The target is an N-acetyltransferase from Oxalobacteraceae.

Target sequence: MAELRVEIARSADMPDVLALYAEGGYTGGVASADRVFVARLGSELAGAVRLCPEGGTTMLRGMQVRARYQRMGVGRALLRACVPFLDAGVAYCLPYTHLVAFYEAAGFRVAGVDEIPEFLRRRLEGYLAEGQRLLAMRRGPGADGAS

Starting minibinder sequence: MSEEERRDALRGIRIILAILKKIVRELRNNGSRMPDDEFREKISAFRDYMNFALERYGEYLSEEDRREFLELRNDFLRYVRREMRRRGLPPPPL

Modelled complex:
């Protein structure tokens, strides 16, 4: 039985990541500066996620898991692999509203529009205008003033 | 330099070209009705994929592939610059 394995993507992994995103309808892109994680079951790519440096913060984007591998812990394994890199500073994501508990398990918390950078607020507003049911989440030192 | 590396790069190039063409079609079909932030995200995605291909796969691009990327970029820029002017936005830094 193949075991789930999560790693930082190598160059050889990237065509599979690109194909996964294209097939899944993900439109956020992939940049060379991204840290991409891949999850594999045997030789098959089961999922991927991007950590994107944006505006002095880290954006967690592009969490995609193939339909046949959903509910098998792939997304959780990807998210867990991201944690050491998220610990480096403040991170954000814009998940669907039904996924809040999933991201809370990795230390994200729901954030109001006044708790996120302006570029991210505008991005969220654009997605909401499209009818998508998203919200912002934040991880890292709070807005308690000092950090 | 392995034949496997070359094969992987050529596959990645073809996937990226397909993605870029889809972005241009989507902009042409829906761009005038997109909110500004969605429109800018499409522009950013196009730039990111184009740069990714050039930076990670540039060594493996044939002259034909390079020409196709350039033609696609020119078509994209013509549309985007016209649409940005219509919206009263500054042109993108592409």
């Amino acid at each position: 039985m193949a075991e789930l394995r999560v790693e930082i993507a190598r160059s050889a992994d990237m065509p599979d990541v690109l194909a996964l995103y294209a097939e899944g309808g993900y439109t956020g892109g992939v940049a060379s500066a991204d840290r991409v994680f891949v999850a594999r079951l045997g030789s098959e790519l089961a999922g991927a996620v991007r950590l994107c440096p944006e505006g002095g913060t880290t954006m967690l984007r592009g969490m995609q898991v193939r339909a046949r591998y959903q509910r098998m812990g792939v997304g959780r394994a990807l998210l867990r692999a991201c944690v050491p890199f998220l610990d480096a500073g403040v991170a954000y994501c814009l998940p669907y509203t039904h996924l809040v508990a999933f991201y809370e398990a990795a230390g994200f918390r729901v954030a109001g529009v006044d708790e996120i950078p302006e570029f991210l607020r505008r991005r969220l507003e654009g997605y909401l205008a499209e009818g998508q049911r998203l919200l912002a989440m934040r991880r890292g030192p709070g807005a308690d003033g000092a950090s | 330099m392995s034949e496997e590396e070359r094969r992987d790069a050529l596959r990645g190039i073809r996937i990226i070209l397909a993605i870029l063409k889809k972005i241009v079609r989507e902009l042409r079909n829906n761009g005038s009705r997109m909110p500004d932030d969605e429109f800018r995200e499409k522009i950013s995605a196009f730039r990111d994929y184009m740069n990714f291909a050039l930076e990670r796969y540039g060594e493996y691009l044939s002259e034909e592939d390079r020409r196709e990327f350039l033609e696609l970029r020119n078509d994209f820029l013509r549309y985007v610059r016209r649409e940005m002017r219509r919206r009263g936005l500054p042109p993108p830094p592409l």

All structures and shifts in binding described here are computed from predicted interfaces, not measured.

Compared with the starting sequence, the first running best, the binder carrying p.Asp37Ser/p.Tyr57His shows a predicted loss of affinity. In helix 2, position 37 leaves target Arg122 for Tyr127 and Glu130, hydrogen bonding to the latter. His57 gives up the tyrosine's faint contact with target Met14, Pro15 and Leu18. The contacts do not reveal which change is responsible, and neither is kept.

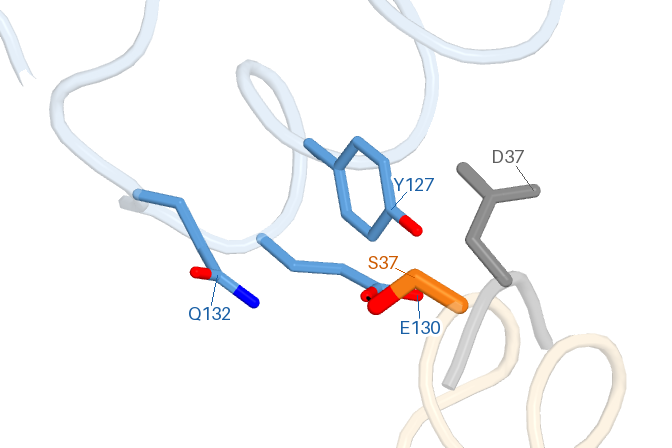
Close-up of p.Asp37Ser near target Tyr127, Glu130 and Gln132, with the old binder overlaid on the new pose, the old side chain gray, the new one orange and target residues blue. Dashes in these pictures mark polar contacts in a single prediction; a bond that most other predictions lack is treated as absent in the text.

The next design models p.Ile15Ala, which appears to enhance predicted binding. In helix 1, isoleucine lies against target Leu18 and Ala19, while alanine here reaches only Leu18. Farther along, binder Ile19 gains contact with target Thr27, and binder Lys22 with Gly25 and Thr27, although binder Arg56 loses a hydrogen bond to the target's Ser32 backbone. The smaller side chain probably lets the helix settle closer to the target loop. This design becomes the running best.

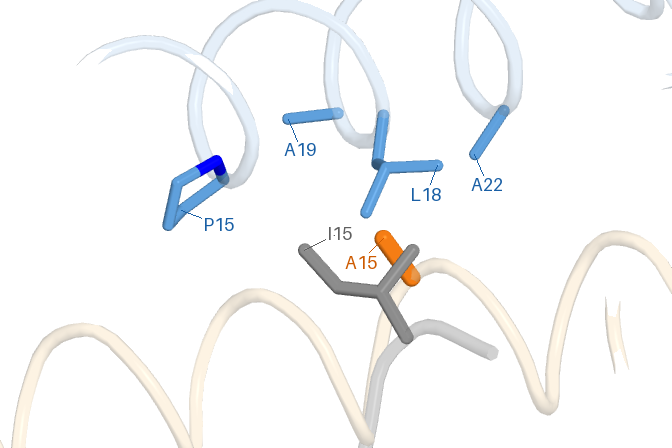
Position 15 in p.Ile15Ala, with target Pro15, Leu18, Ala19 and Ala22.

Against the target, p.Glu41Ile makes for a much worse binder in the prediction. The glutamate in helix 2 forms salt bridges with target Arg61 and Arg123, whereas isoleucine finds no lasting partner. Removing the countercharge to these arginines is the likely cost, and a new hydrogen bond from binder Tyr49 to the target's Tyr26 backbone does not repay it. Glu41 stays.

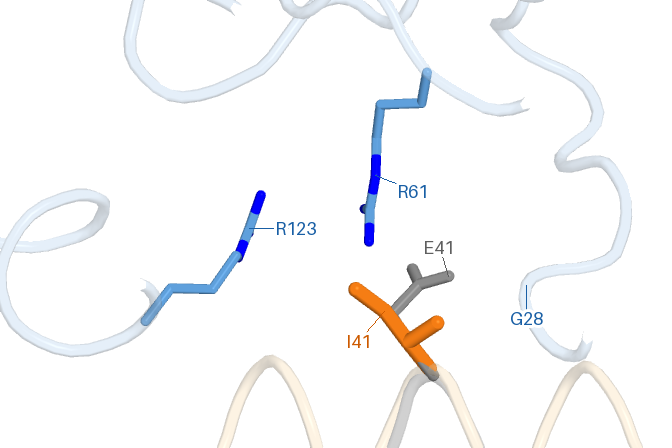
The p.Glu41Ile site with target Gly28, Arg61 and Arg123, the old binder overlaid on the new pose.

Relative to the running best, p.Asp8Leu/p.Arg56Gln produces tighter predicted binding. In helix 1, Asp8 only grazes target Pro15, but leucine rests against both Ala12 and Pro15, a nonpolar surface suited to it. Position 56 in helix 2 remains marginal, brushing target Ser11 and no longer Met14. The leucine contact is the plausible source of the gain, though it is not tested alone. Both changes enter the running best.

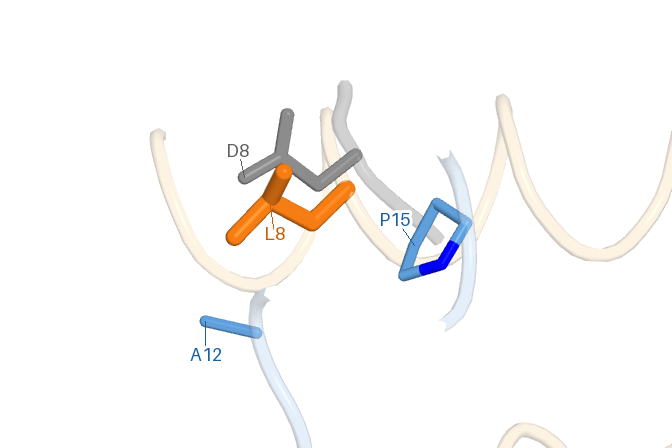
The p.Asp8Leu change beside target Ala12 and Pro15.

The combination p.Asp37Glu/p.Glu41Val/p.Tyr49Phe/p.Phe52Ile, all in helix 2, amounts to a downgrade in modeled binding. Glu37 reaches target Arg123 as well as Arg122, but Val41 cannot form the salt bridges to Arg61 and Arg123. Phe49 lacks the hydroxyl of tyrosine and loses the hydrogen bond to the target's Gly28 backbone. Ile52 only skims the target where phenylalanine lay against Met14 and Val30. The result fits the earlier cost of replacing Glu41, but several losses coincide, and the set is dropped.

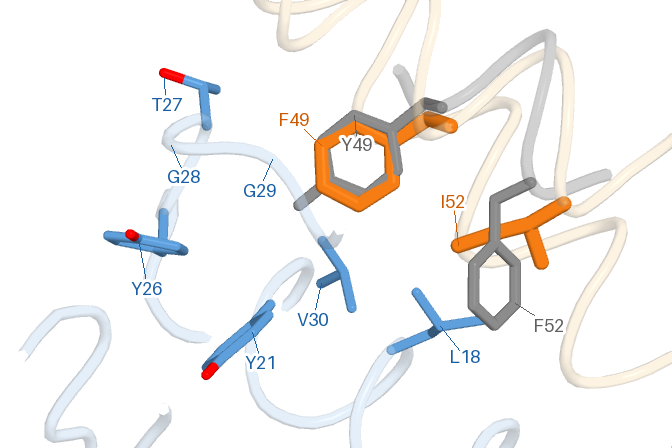
The p.Tyr49Phe/p.Phe52Ile changes with target Leu18 and the Tyr26 to Val30 loop.

In comparison to the running best, the binder carrying p.Arg14Lys/p.Phe52Tyr shows essentially no change in predicted affinity. Neither residue at position 14 in helix 1 engages the target consistently. Tyr52 retains the ring's contacts with target Met14 and Val30 and adds Leu18 and Ala31, while binder Tyr49 shifts its hydrogen bond from the target's Gly28 backbone to that of Gly29. The broader contact brings no evident benefit, and the pair is not adopted.

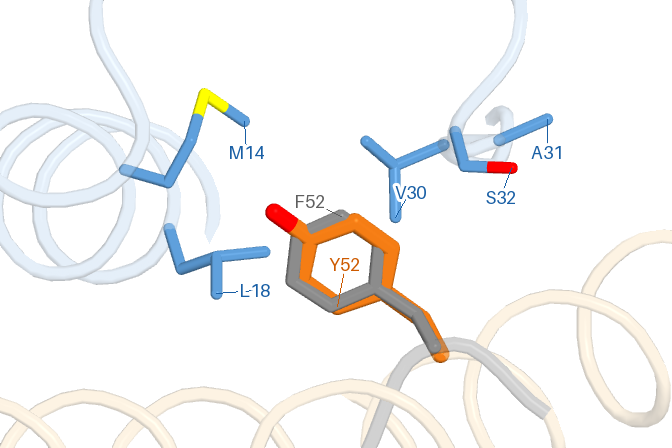
Position 52 in p.Phe52Tyr, with target Met14, Leu18, Val30, Ala31 and Ser32.

Modeled next is p.Tyr49Arg/p.Glu55Ile, which appears to impair predicted binding severely. Beforehand, Tyr49 lies across target Leu18 and Gly28 to Val30, and Glu55 is only in glancing contact with target Ser32. Afterward, the binder cannot be placed reliably, so new contacts cannot be assigned. A long, charged arginine may suit that largely nonpolar patch poorly, but the isoleucine cannot be excluded as a cause. Both changes are discarded.

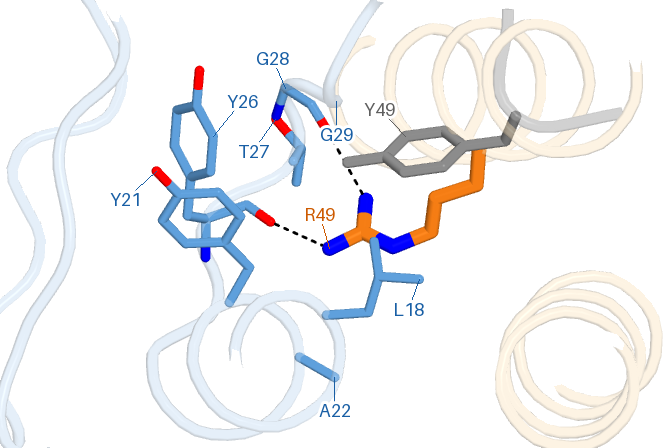
The p.Tyr49Arg change with target Leu18, Tyr21, Ala22 and Tyr26 to Gly29.

The set p.Met1Pro/p.Pro35Ser/p.Ala45Asp/p.Phe52Tyr makes for a better predicted binder. In helix 2, Asp45 turns alanine's faint contact into a close fit against target Gly28 and Gly29, with a hydrogen bond to the Gly29 backbone. Glycines leave the backbone accessible to such a short polar side chain. Tyr52 lies along target Val30, Ala31 and Ser32, leaving Met14, and position 1 stays clear of the target.

In the loop before helix 2, Ser35 largely withdraws from proline's contacts with target Gly126 and Glu130. Binder Glu38 takes up those contacts, and binder Lys42 exchanges a hydrogen bond to target Thr27 for a salt bridge with Glu130. No single change can be credited, and all four pass into the running best.

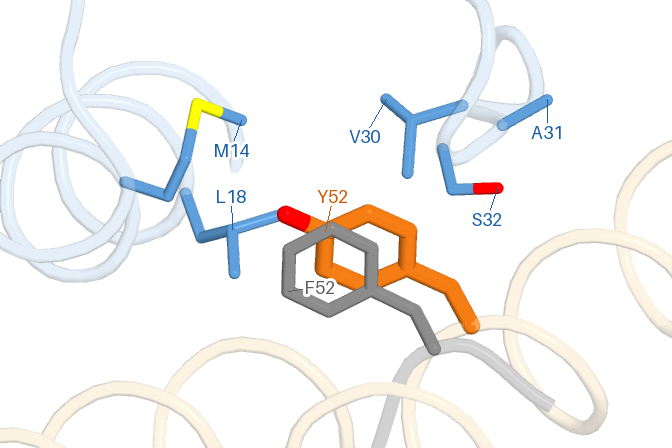
The p.Phe52Tyr change amid target Met14, Leu18 and Val30 to Ser32.

When compared with the running best, p.Asp37Ser/p.Glu38Tyr/p.Tyr49Gln/p.Tyr52Phe produces roughly equivalent predicted binding. Ser37 forfeits the aspartate's salt bridge with target Arg122. Tyr38 removes a negative charge beside target Glu130 and adds contact with Tyr127. Gln49 covers less of the target loop but hydrogen bonds to the Gly28 and Val30 backbone, and Phe52 regains target Met14. Gains and losses may cancel, and the running best stands.

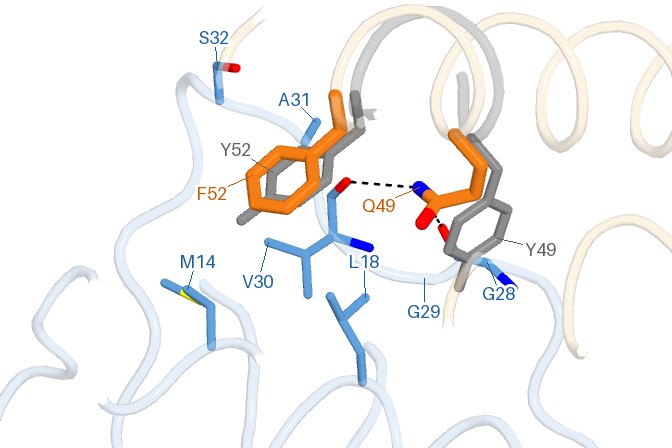
The p.Tyr49Gln/p.Tyr52Phe changes with target Met14, Leu18 and Gly28 to Ser32.

The pair p.Arg11Tyr/p.Asp37Asn is a downgrade to predicted binding. In helix 1, Tyr11 contacts target Pro15 and Ala19 but gives up arginine's salt bridge with Asp16. Asn37 trades the salt bridge with target Arg122 for a hydrogen bond to Glu125, and binder Glu41 also loses its link to target Arg61. Weaker charge pairing is a reasonable explanation, though its share at each site is unresolved. Neither change is retained.

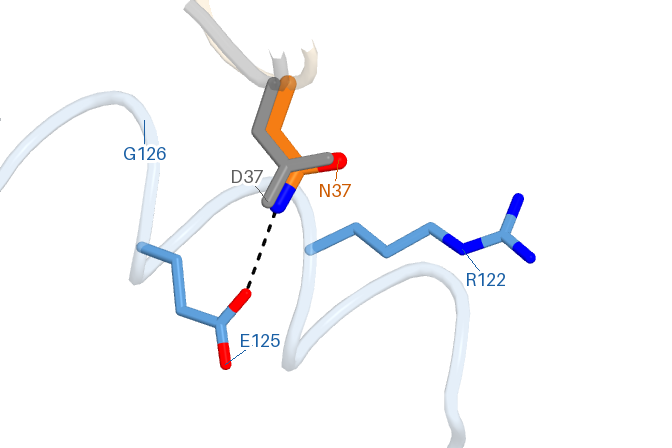
The p.Asp37Asn change beside target Arg122, Glu125 and Gly126.

Measured against the running best in the model, the binder carrying p.Asp37Asn/p.Glu38Tyr/p.Asp45Ala/p.Tyr49Ala shows about the same predicted affinity. Asn37 hydrogen bonds to target Glu125 and the Arg122 backbone, and Tyr38 again meets Gly126, Tyr127 and Glu130. The two alanines surrender most of their predecessors' contact with the target's Gly28 to Val30 stretch, while binder Lys42 and Gln56 gain hydrogen bonds to target Thr27 and Ser32. Asp45 and Tyr49 thus seem dispensable in this setting, perhaps through compensation elsewhere. The design is not carried forward.

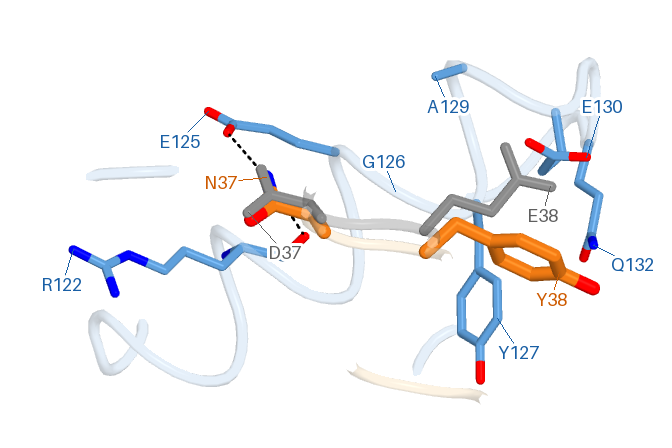
The p.Asp37Asn/p.Glu38Tyr changes with target Arg122, Glu125, Gly126, Tyr127 and Glu130.

The following design models p.Ala18Val/p.Ser35Lys/p.Asp37Ile/p.Tyr49Leu, which appears to impair predicted binding greatly. Val18 in helix 1 firms up a slight contact with target Ala22, and Lys35 reaches target Glu130. Ile37 leaves target Arg122 for Arg123, Tyr127 and Glu130, while Leu49 keeps only Gly29 and loses the backbone hydrogen bond. Since alanine at 49 is tolerated in the preceding design, lost tyrosine contacts are an incomplete explanation, and a disturbance around positions 35 and 37 may contribute. The set is rejected.

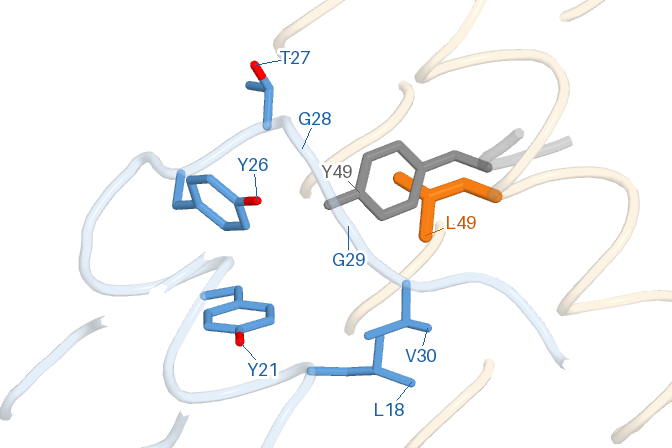
Position 49 in p.Tyr49Leu, with target Leu18, Tyr21 and Tyr26 to Val30.

Against the target, p.Arg11Lys makes for an essentially unchanged binder in the prediction. Lysine preserves both the contact with target Pro15 and the salt bridge with Asp16, suggesting that either long, positive side chain serves. Arg11 remains.

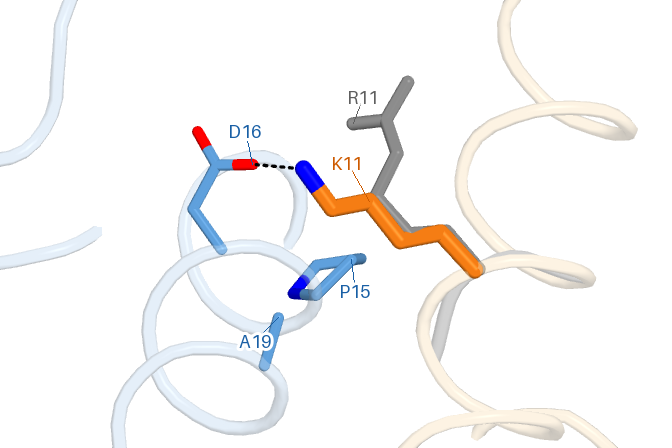
The p.Arg11Lys change near target Pro15, Asp16 and Ala19.

Introduced into the running best, p.Asn30Arg produces comparable predicted binding. The asparagine, late in helix 1, has no persistent target partner, whereas arginine forms a salt bridge with target Glu130. That residue already pairs with binder Lys42, so another positive charge may add little. The change is not kept.

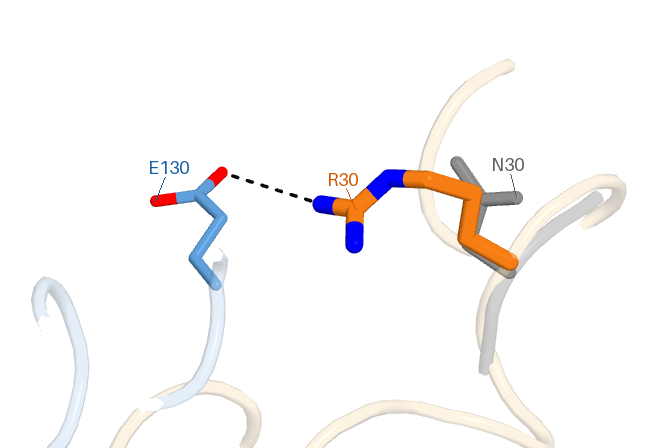
The p.Asn30Arg change with target Glu130.

The change p.Glu38Gln is neutral for modeled binding. Glutamine keeps the contacts with target Gly126 and Glu130, adds Ala129 and removes the negative charge next to Glu130. That apparent repulsion seems to cost little, and Glu38 stays.

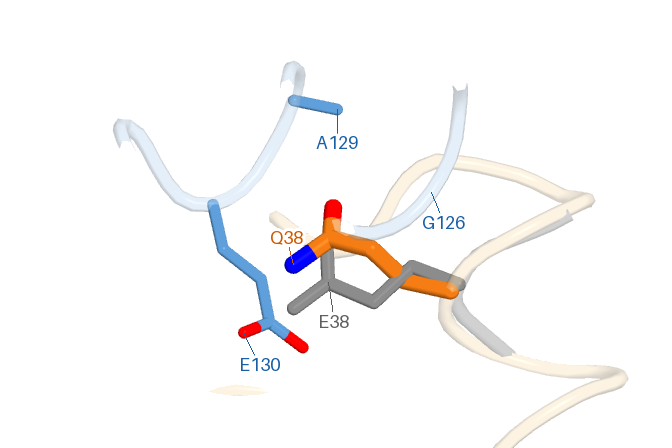
Position 38 in p.Glu38Gln, with target Gly126, Ala129 and Glu130.

In comparison to the running best, the binder carrying p.Ile19Met/p.Tyr57Met shows a large predicted loss of affinity. Ile19 in helix 1 originally sits against target Ala22 and Thr27, and Tyr57 in helix 2 against target Leu18. With the methionines, no dependable binding arrangement emerges. Their flexible side chains may support this surface, or the binder's own fold, less well, but the two effects cannot be separated. Both are discarded.

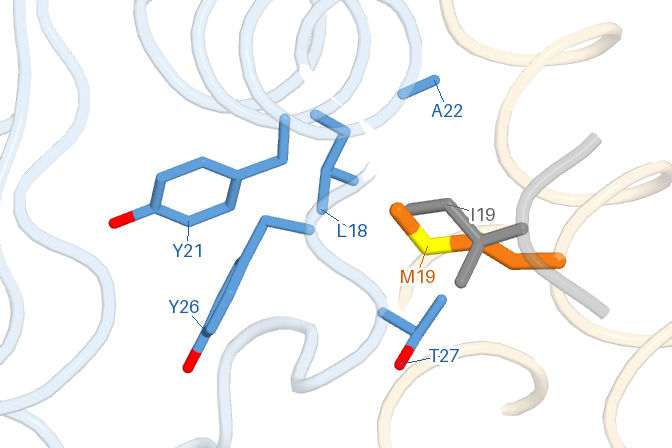
The p.Ile19Met change with target Leu18, Tyr21, Ala22, Tyr26 and Thr27.

Modeled alone, p.Ser35Trp appears to weaken predicted binding sharply. Serine just brushes target Gly126 and Ala129, and tryptophan makes no stable contact at all. Binder Glu38 loses target Gly126 and Glu130, and binder Lys42 loses its salt bridge with Glu130. The bulky ring probably disturbs how the loop and the start of helix 2 sit against the target. Ser35 is retained.

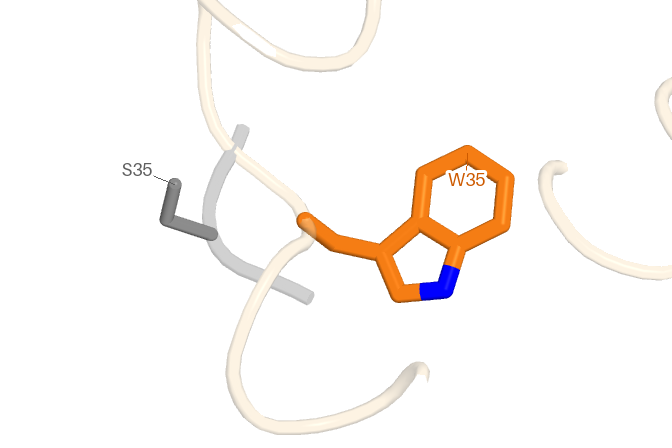
The p.Ser35Trp site, with the old binder overlaid on the new pose and no target residue near enough to draw.

Against the target, p.Glu55Ser makes for a binder of similar predicted strength. Glutamate only grazes target Ser32, and serine loses even that, consistent with a peripheral position. The running best is unchanged.

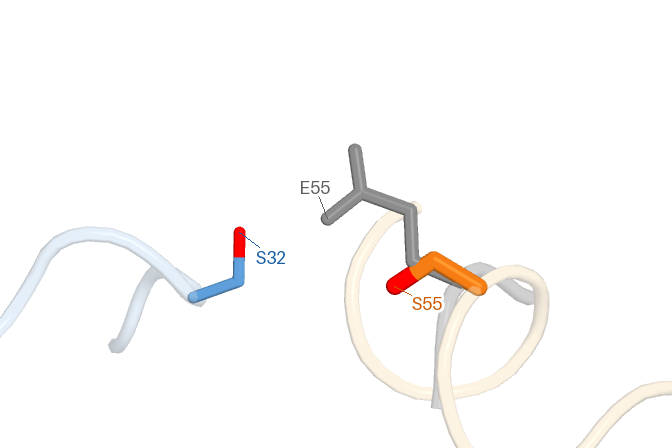
The p.Glu55Ser change near target Ser32.

The best design overall carries p.Met1Pro/p.Asp8Leu/p.Ile15Ala/p.Pro35Ser/p.Ala45Asp/p.Phe52Tyr/p.Arg56Gln. It is predicted to bind far better than the starting sequence, and its interface is modeled with confidence.

Final sequence: PSEEERRLALRGIRAILAILKKIVRELRNNGSRMSDDEFREKISDFRDYMNYALEQYGEYLSEEDRREFLELRNDFLRYVRREMRRRGLPPPPL

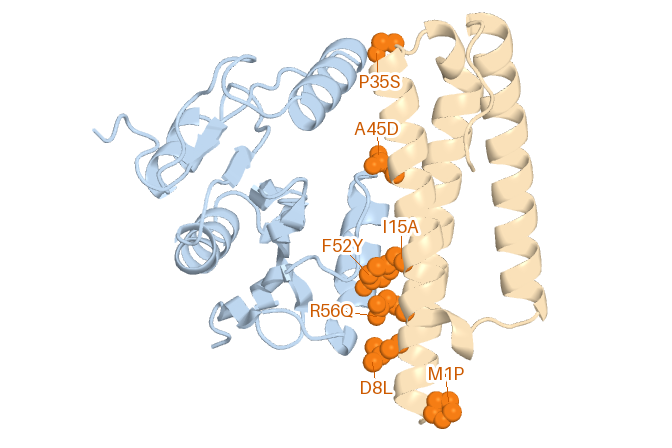
The final complex, with the target pale blue, the binder pale orange and side chains that differ from the start as orange spheres.

The predictions favor a binder whose first helix fits closely along the target surface from Ala12 to Thr27. That means a small residue at binder position 15 and arginine or lysine at 11, facing target Asp16. Leu8, Ile19 and, from helix 2, Tyr57 supply nonpolar contact, although none is tested alone. On helix 2, the clearest preference is for glutamate at 41, opposite target Arg61 and Arg123. Asp37 and Lys42 add charge pairs with target Arg122 and Glu130, and Asp45, Tyr49 and an aromatic ring at 52 cover the target's Gly28 to Ser32 loop. Positions 37, 45 and 49 can nevertheless be replaced in some combinations, and 30, 38 and 55 tolerate the single changes tried.

The predictions argue against a hydrophobic residue at 41 and tryptophan at 35. With less certainty, because the changes occur in groups, they also disfavor losing the positive charge at 11, isoleucine at 37, arginine or leucine at 49, and methionines at 19 and 57.